Walking through a nanobody's interface with a HAD family hydrolase

The target is a HAD family hydrolase, a member of a large enzyme family that includes many phosphatases; the sequence used here may be only one domain of the protein.

Target sequence: MTYKTVLFDMDGTLLDSLSDMHDAVNHILAENGWEARSREEIRAFVGNGARKLMERAIPETLAPQRFEAVLADYKDWYQAHNCVKTQPYPGISHVLAELEARGVKTAVVSNKPEATTKALAARFFPGMLALGQREGVEPKPSPALVTQALAELGADAAEAVYVGDSEVDVATAWNAGLPMIGVSWGFRGREGLAEAGAEVIVDTAGELLERLLEA

The binder is a nanobody, a single antibody domain of 124 residues that meets its target mainly through three loops, CDR1, CDR2 and CDR3.

Starting design: EVQLVESGGGLVRAGGSLRLSCAASLRPSPDYYIFLGWFRQDPGKEREFVAAINWDGDRTSYPDSVKGRFTISKDNARNAVYLQMNNLKPEDTAVYYCAVWAFSVKDGDFKQYWGQGTQVTVSS

Residues in both chains are numbered sequentially along the sequences shown. Nothing here was measured in a laboratory: the structures, and the verdict on every swap, came from a structure prediction model's own judgment of the interface.

In the starting model, the nanobody sat across a surface built from several helices and the loops between them. The target's Trp174 lay near the middle, touched by the binder's Phe35 from CDR1, Ala52 and Ser61 from CDR2, Trp101 from CDR3 and Phe49 from the framework. To one side, the binder's Tyr33 rested on the target's Pro141, Ser142 and Asn175. Further along, CDR3 brought two acids, Asp107 and Asp109, to the target's basic Lys52 and Arg56. CDR3 also placed Phe110 against Glu167, while the side chain of Gln112 hydrogen-bonded to the backbone of Glu195. Each variant below was built on the incumbent, meaning the best design up to that point, and compared with it.

The first variant carried Ser104Asp, in CDR3. The old serine was at most grazing the target's Pro141. With the binder altered in this way, its grip on the target was predicted to stay about as it was, so the starting design remained the incumbent. Asp104 made the same marginal contact with Pro141. A side chain so lightly engaged probably has little to gain or lose there, even when it acquires a negative charge.

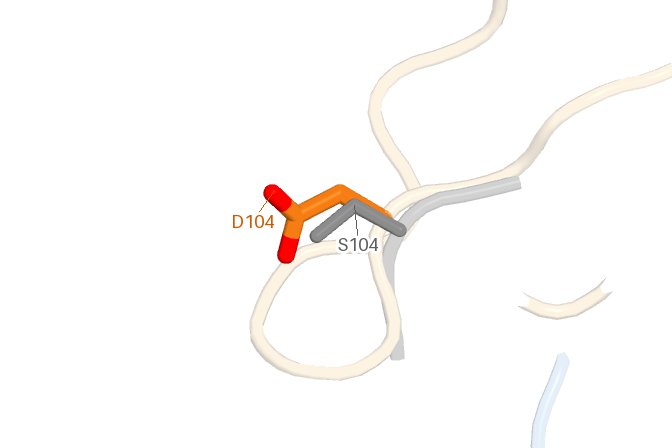
Close-up of Ser104Asp, with the old side chain in gray and the new one in orange; target residues would be blue, but none is close enough to be drawn. These views use one predicted model apiece and draw its polar contacts as dashes; only those that persist from model to model count as bonds in the text.

The next variant combined Ala102Glu with Ser104Asp, both in CDR3. Ala102 had no lasting contact with the target, and Ser104 only the faint one with Pro141. Together the swaps appeared, in the prediction, to improve binding to the target, and this variant became the incumbent. Neither new acid settled against the target, although the neighboring Trp101 now also packed on Ala196. Since Ser104Asp alone had changed little, the gain seemed to need Glu102, whether by itself or with Asp104. The contacts do not show how it arose.

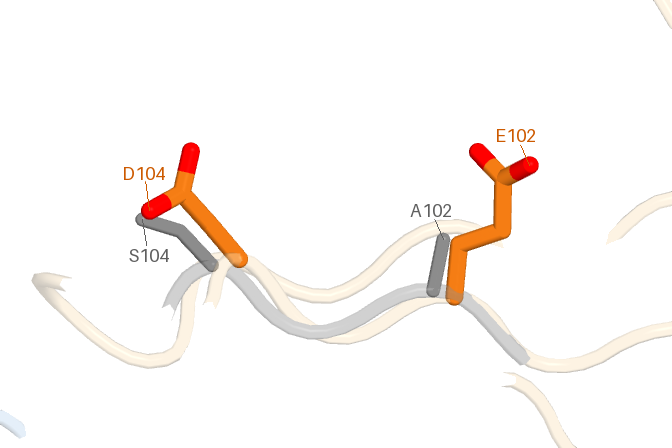
Close-up of Ser104Asp and Ala102Glu, with no target residue close enough to be drawn.

Phe35Gly in CDR1 and Asp107Gly in CDR3 were then tried together. Phe35 had packed on Trp174. Asp107 had formed a salt bridge with Lys52 and packed against it, with its backbone hydrogen-bonded to Asn48, though it also lay near the like-charged Glu55. With both glycines present, the binder's hold on the target was predicted to loosen greatly, and the incumbent stayed. The model could not place either glycine reliably. Glycine offers neither an aromatic ring nor a charge, so both losses may have mattered, but the pair cannot say which weighed more.

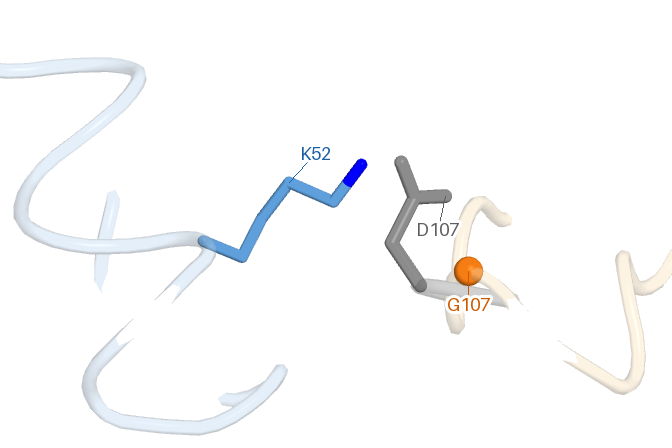
Close-up of Asp107Gly, with the target's Lys52 drawn.

Phe35Met tested the CDR1 position by itself, again replacing the ring that packed on Trp174. With this swap engineered in, the target was predicted to find the binder a much looser partner, and the incumbent was kept. Met35 had no dependable position in the model. Methionine is also hydrophobic but has no ring, which suggests that aromatic character counted beside Trp174.

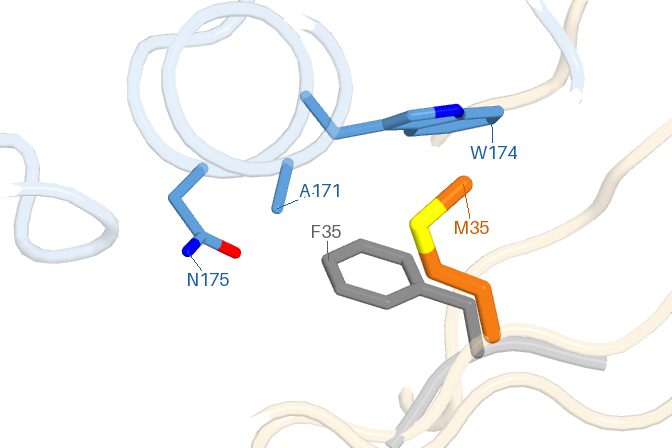
Close-up of Phe35Met, with the target's Ala171, Trp174 and Asn175 drawn.

The following variant kept a ring at that position, pairing Phe35Tyr with Phe110Tyr in CDR3. Phe35 had packed on Trp174 and Phe110 on Glu167. By the model's reckoning, the pair probably impaired binding, a plain loss, and the incumbent was unchanged. Yet Tyr35 still packed on Trp174 and added a hydrogen bond to Asn175, while Tyr110 still packed on Glu167. The contacts do not explain the loss, and the two swaps cannot be separated here.

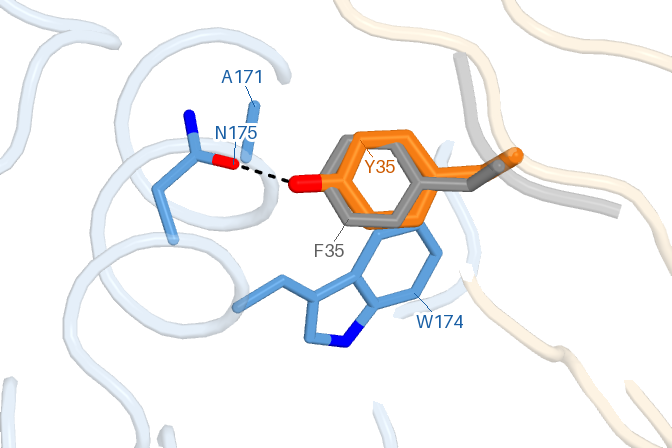
Close-up of Phe35Tyr, with the target's Ala171, Trp174 and Asn175 drawn.

Arg59Ser in CDR2 and Gln112Leu in CDR3 came next. The side chain of Arg59 had hydrogen-bonded to the backbone of Asn175 and packed on Gly177; that of Gln112 had hydrogen-bonded to the backbone of Glu195. Once both swaps were introduced, the interaction between binder and target was predicted to strengthen, and this variant became the incumbent. The side chain of Ser59 now hydrogen-bonded to the backbone of Trp174, and Leu112 packed on Glu195. One polar contact had been exchanged for another at position 59, and a polar contact for packing at 112. Which exchange helped could not be told from this pair alone.

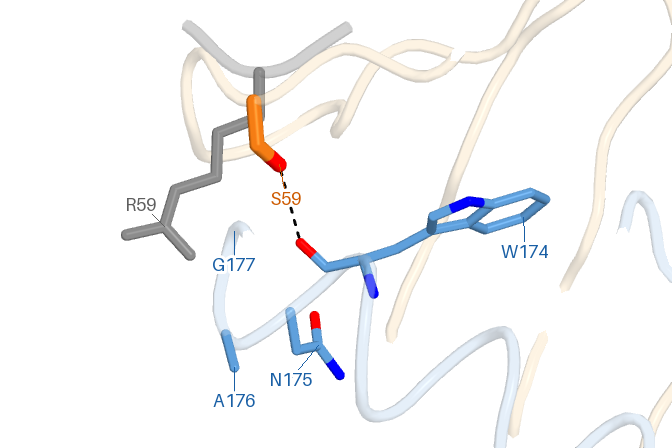
Close-up of Arg59Ser, with the target's Trp174, Asn175, Ala176 and Gly177 drawn.

Two leucines followed: Ser59Leu in CDR2 and Trp101Leu in CDR3. Ser59 had its hydrogen bond to the backbone of Trp174. Trp101 had packed on Trp174 and Ala196, and its side chain had hydrogen-bonded to the backbone of Ala196. Altered by these two swaps, the binder was predicted to have its grip on the target loosened severely, and the incumbent stood. Neither leucine could be placed with confidence. Leucine cannot form side-chain hydrogen bonds and is smaller than tryptophan, so lost contacts at either position could have contributed.

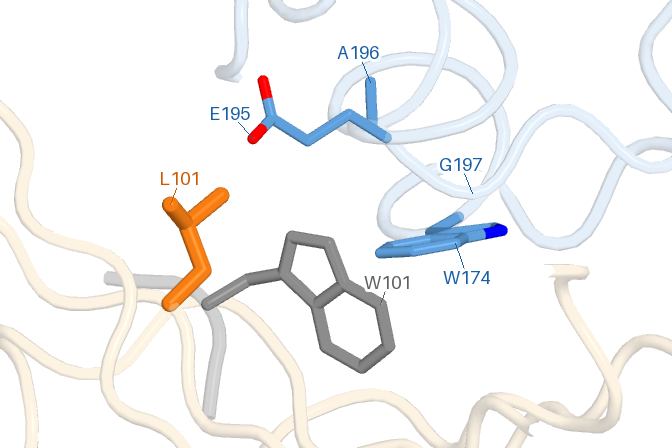
Close-up of Trp101Leu, the variant laid onto the earlier design's pose, with the target's Trp174, Glu195, Ala196 and Gly197 drawn.

Ser61Thr in CDR2 was then combined with Asp107Asn in CDR3. Ser61 had hydrogen-bonded to Trp174 and Glu199 and packed on both; Asp107 had packed on Lys52 and formed a salt bridge with it, close to Glu55. The two swaps appeared, as modelled, to impair binding to the target badly, and the incumbent held its place. Thr61 kept only the packing on Trp174, and Asn107 merely brushed Lys52 and Arg56. New contacts from Val105 to Pro141, and from the backbone of Gly108 to Arg56, did not make up the difference. Asparagine has no charge, so the lost salt bridge is a likely contributor, though Thr61 may share the blame.

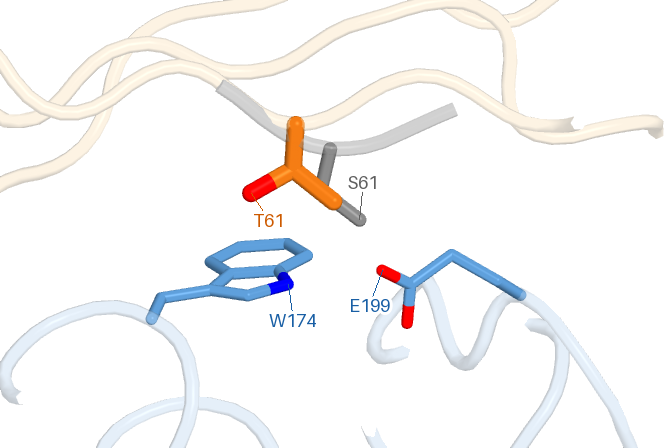
Close-up of Ser61Thr, with the target's Trp174 and Glu199 drawn.

Asp109Glu changed a single CDR3 acid into a longer one. Asp109 had formed salt bridges with both Lys52 and Arg56. With the swap present, the binder's hold on the target was predicted to loosen greatly, so the incumbent was retained. Glu109 found no lasting contact with the target. Leu112 also lost its packing on Glu195, while Phe35 gained contact with Asn175. The charge was unchanged, so the extra length of glutamate was probably what suited this spot poorly.

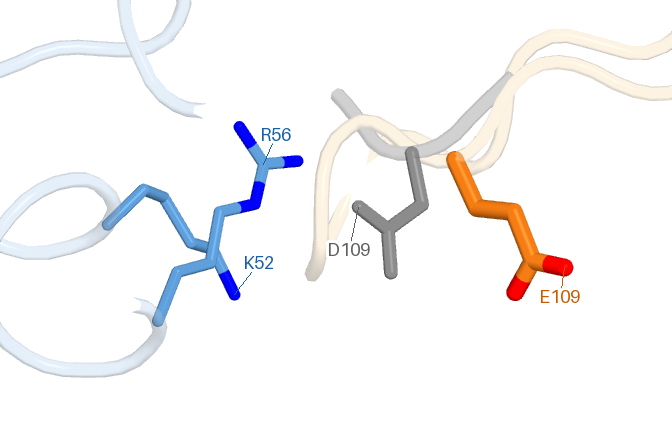
Close-up of Asp109Glu, with the target's Lys52 and Arg56 drawn.

Ser59Phe returned to CDR2, replacing the small serine whose side chain hydrogen-bonded to the backbone of Trp174. With this swap engineered in, the target was predicted to find the binder a practically unchanged partner, and the incumbent was not replaced. Phe59 gave up the hydrogen bond but packed on Trp174 and Gly177. Aromatic packing may have paid for the lost polar contact.

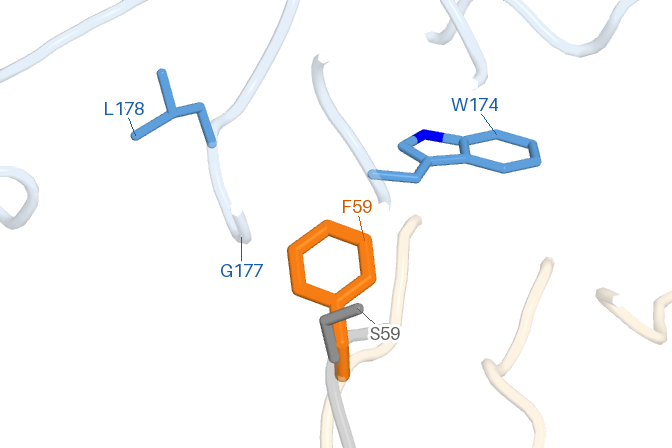
Close-up of Ser59Phe, with the target's Trp174, Gly177 and Leu178 drawn.

Phe35Leu in CDR1 and Ser61Gly in CDR2 were tried as a pair. Phe35 had packed on Trp174, while Ser61 had packed on and hydrogen-bonded to both Trp174 and Glu199. The pair probably impaired binding, and by a wide margin in the prediction; the incumbent remained. Neither new residue had a trustworthy position. Leucine lacks the aromatic ring and glycine lacks a side chain to make polar contacts, so either loss could have contributed.

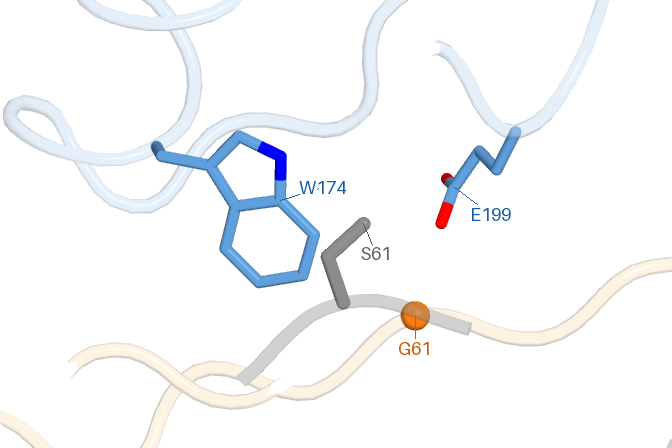
Close-up of Ser61Gly, with the target's Trp174 and Glu199 drawn.

Tyr33Glu put an acid in CDR1, where Tyr33 had packed on Pro141, Ser142 and Asn175. Once it was introduced, the interaction between binder and target was predicted to weaken drastically, and the incumbent stayed. The model gave no reliable placement for Glu33. A charged side chain without a ring is probably a poor substitute for tyrosine's broad packing.

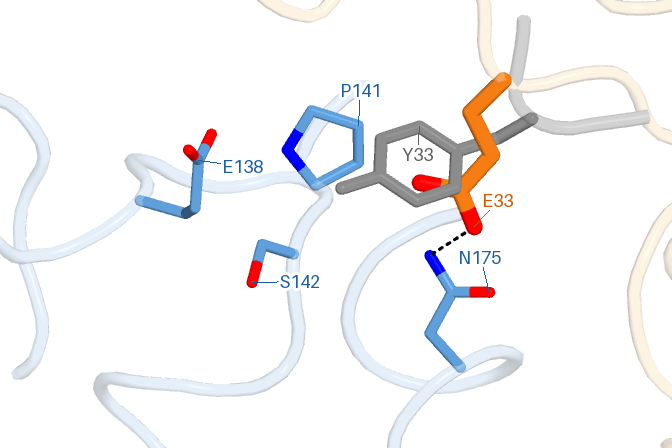
Close-up of Tyr33Glu, with the target's Glu138, Pro141, Ser142 and Asn175 drawn.

Tyr33Asp placed a shorter acid at the same position, giving up the same packing on Pro141, Ser142 and Asn175. Altered in this way, the binder was again predicted to have its grip on the target greatly loosened, and the incumbent was kept. Asp33 could not be placed with confidence either. With two acids of different lengths faring so poorly, the loss of the aromatic ring, the added charge, or both seem likelier causes than length alone.

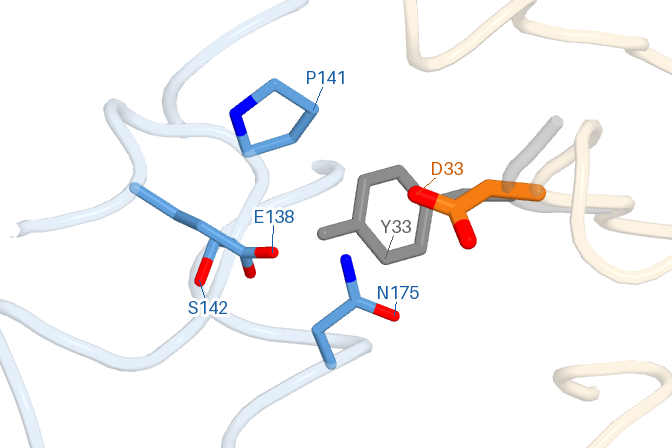
Close-up of Tyr33Asp, the variant laid onto the earlier design's pose, with the target's Glu138, Pro141, Ser142 and Asn175 drawn.

Ser59Arg restored the starting residue at position 59 while leaving Leu112 in place. It replaced the serine that hydrogen-bonded to the backbone of Trp174. The swap appeared, in the prediction, to impair binding to the target severely, and the incumbent remained. Arg59 packed on Gly177 but made no hydrogen bond. Since Phe59 had been tolerated, bulk alone is an unlikely cause; arginine's positive charge may have been the harder feature to accommodate. The result also suggests that Ser59 mattered to the earlier gain, at least alongside Leu112.

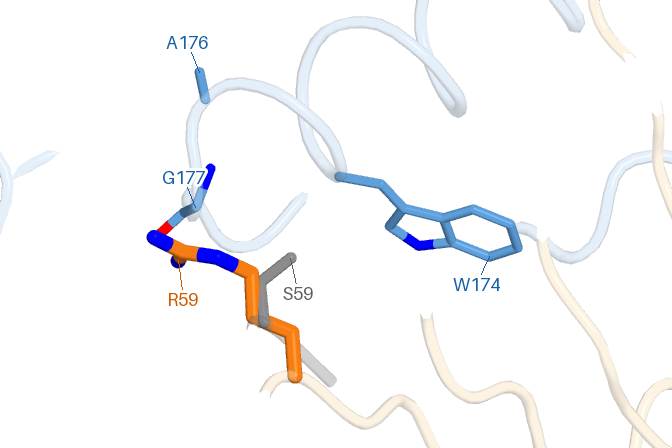
Close-up of Ser59Arg, with the target's Trp174, Ala176 and Gly177 drawn.

Phe110Met changed the CDR3 residue that packed on Glu167. With methionine present, the binder's hold on the target was predicted to tighten, and this variant became the incumbent. Met110 packed on Glu167 just as phenylalanine had, while Trp101 lost its hydrogen bond to the backbone of Ala196. The listed contacts therefore do not account for the gain. Methionine's greater flexibility may have suited the spot better, but that is only a tentative reading.

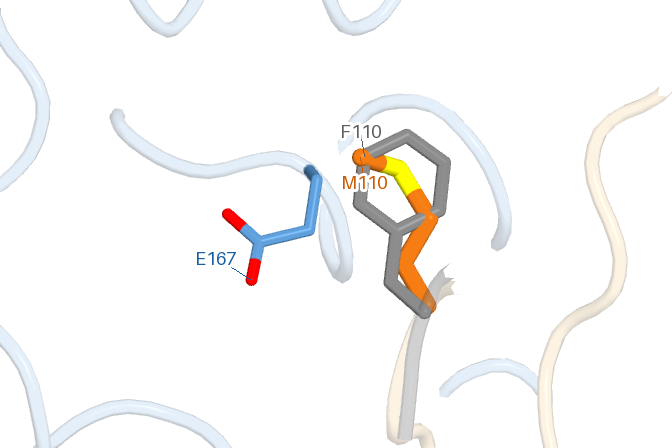
Close-up of Phe110Met, with the target's Glu167 drawn.

Ser61Tyr in CDR2 and Leu112Ile in CDR3 were then introduced together. Ser61 had packed on Trp174 and hydrogen-bonded to Glu199; Leu112 had packed on Glu195. With both swaps engineered in, the target was predicted to find the binder a far looser partner, and the incumbent was unchanged. Tyr61 packed on Trp174 and Glu199, and its side chain hydrogen-bonded to the backbone of Trp174, while Ser59 lost its own bond to that backbone. Ile112 still packed on Glu195. Nearby, Trp101 exchanged a hydrogen bond to the backbone of Glu195 for one to that of Ala196, and Glu46 came to pack on Glu191. The larger tyrosine may have disturbed its neighbors, but the pair leaves the cause unsettled.

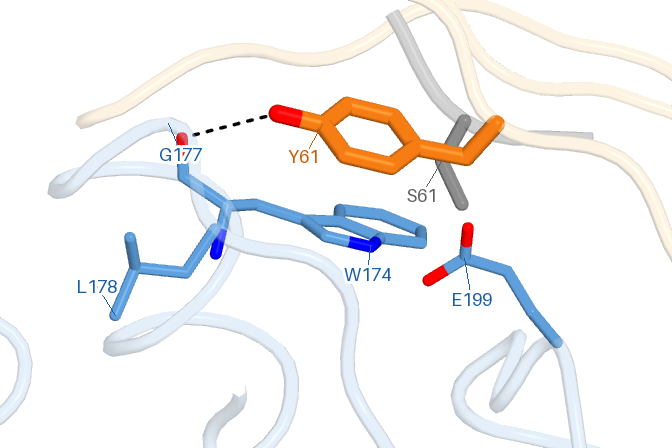
Close-up of Ser61Tyr, with the target's Trp174, Gly177, Leu178 and Glu199 drawn.

Met110Tyr revisited the CDR3 position where methionine packed on Glu167. The swap probably impaired binding, with a large loss predicted, so the incumbent was retained. Tyr110 still packed on Glu167 and even gained a hydrogen bond to Glu195. That extra contact evidently did not compensate in the model, and the contacts do not reveal what was lost.

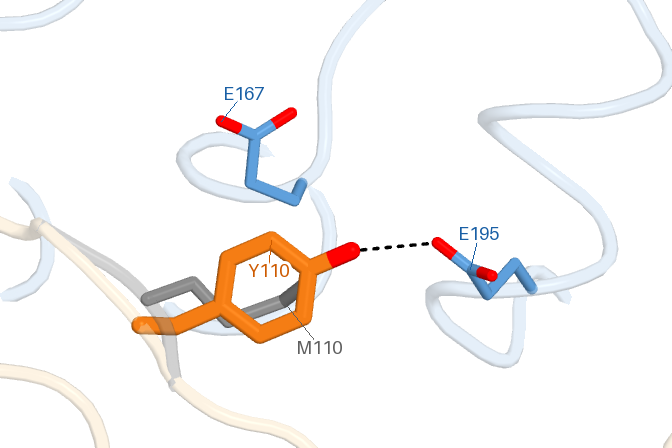
Close-up of Met110Tyr, with the target's Glu167 and Glu195 drawn.

The best design overall was therefore the variant that introduced Met110. It differed from the starting design by Arg59Ser, Ala102Glu, Ser104Asp, Phe110Met and Gln112Leu, and was predicted to bind far better than the start, with a confidently modelled interface.

Final design: EVQLVESGGGLVRAGGSLRLSCAASLRPSPDYYIFLGWFRQDPGKEREFVAAINWDGDSTSYPDSVKGRFTISKDNARNAVYLQMNNLKPEDTAVYYCAVWEFDVKDGDMKLYWGQGTQVTVSS

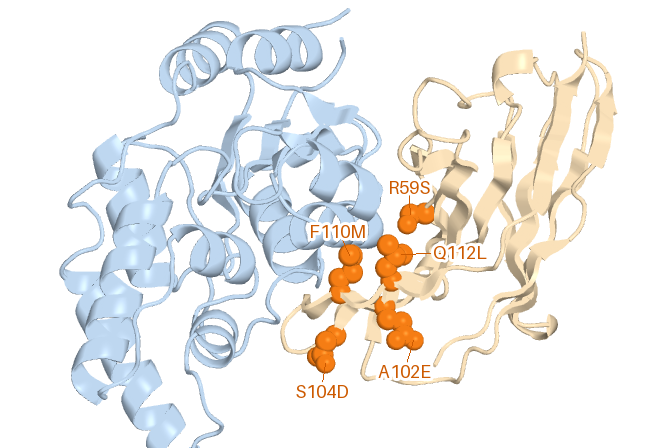
The whole final complex, with the target in pale blue, the binder in pale orange, and the side chains that differ from the start shown as orange spheres.

Taken together, the predictions favor a binder that surrounds the target's Trp174 with well-fitted side chains. At binder position 35 they favor phenylalanine: methionine alone was costly, and leucine, glycine and tyrosine all appeared in losing pairs. Position 33 favors tyrosine against Pro141, Ser142 and Asn175, and both acids tried there did badly. Tryptophan at 101 looks valuable, though its only replacement was tested alongside another swap.

In CDR2, position 59 accepted serine or phenylalanine but not arginine once Leu112 was present. Position 61 seems to favor a small polar serine near Trp174 and Glu199; threonine, glycine and tyrosine all fared badly there, but never alone.

Toward Lys52 and Arg56, the predictions favor acids of the right length. Aspartate at 109 was clearly preferred to glutamate, and aspartate at 107 is probably worth keeping, although both of its replacements came with a second swap. At 110, beside Glu167, methionine was preferred to phenylalanine and strongly to tyrosine. Leucine at 112 belonged to a winning pair, so its own share is uncertain. Glu102 seemed necessary for an early gain without touching the target steadily, while Asp104 alone was neutral.

What to avoid, then, is an acid at 33, a side chain without a ring at 35, arginine at 59, a lengthened acid at 109 and tyrosine at 110. A new hydrogen bond is not enough to justify a swap: several variants gained one and were still predicted to bind less well.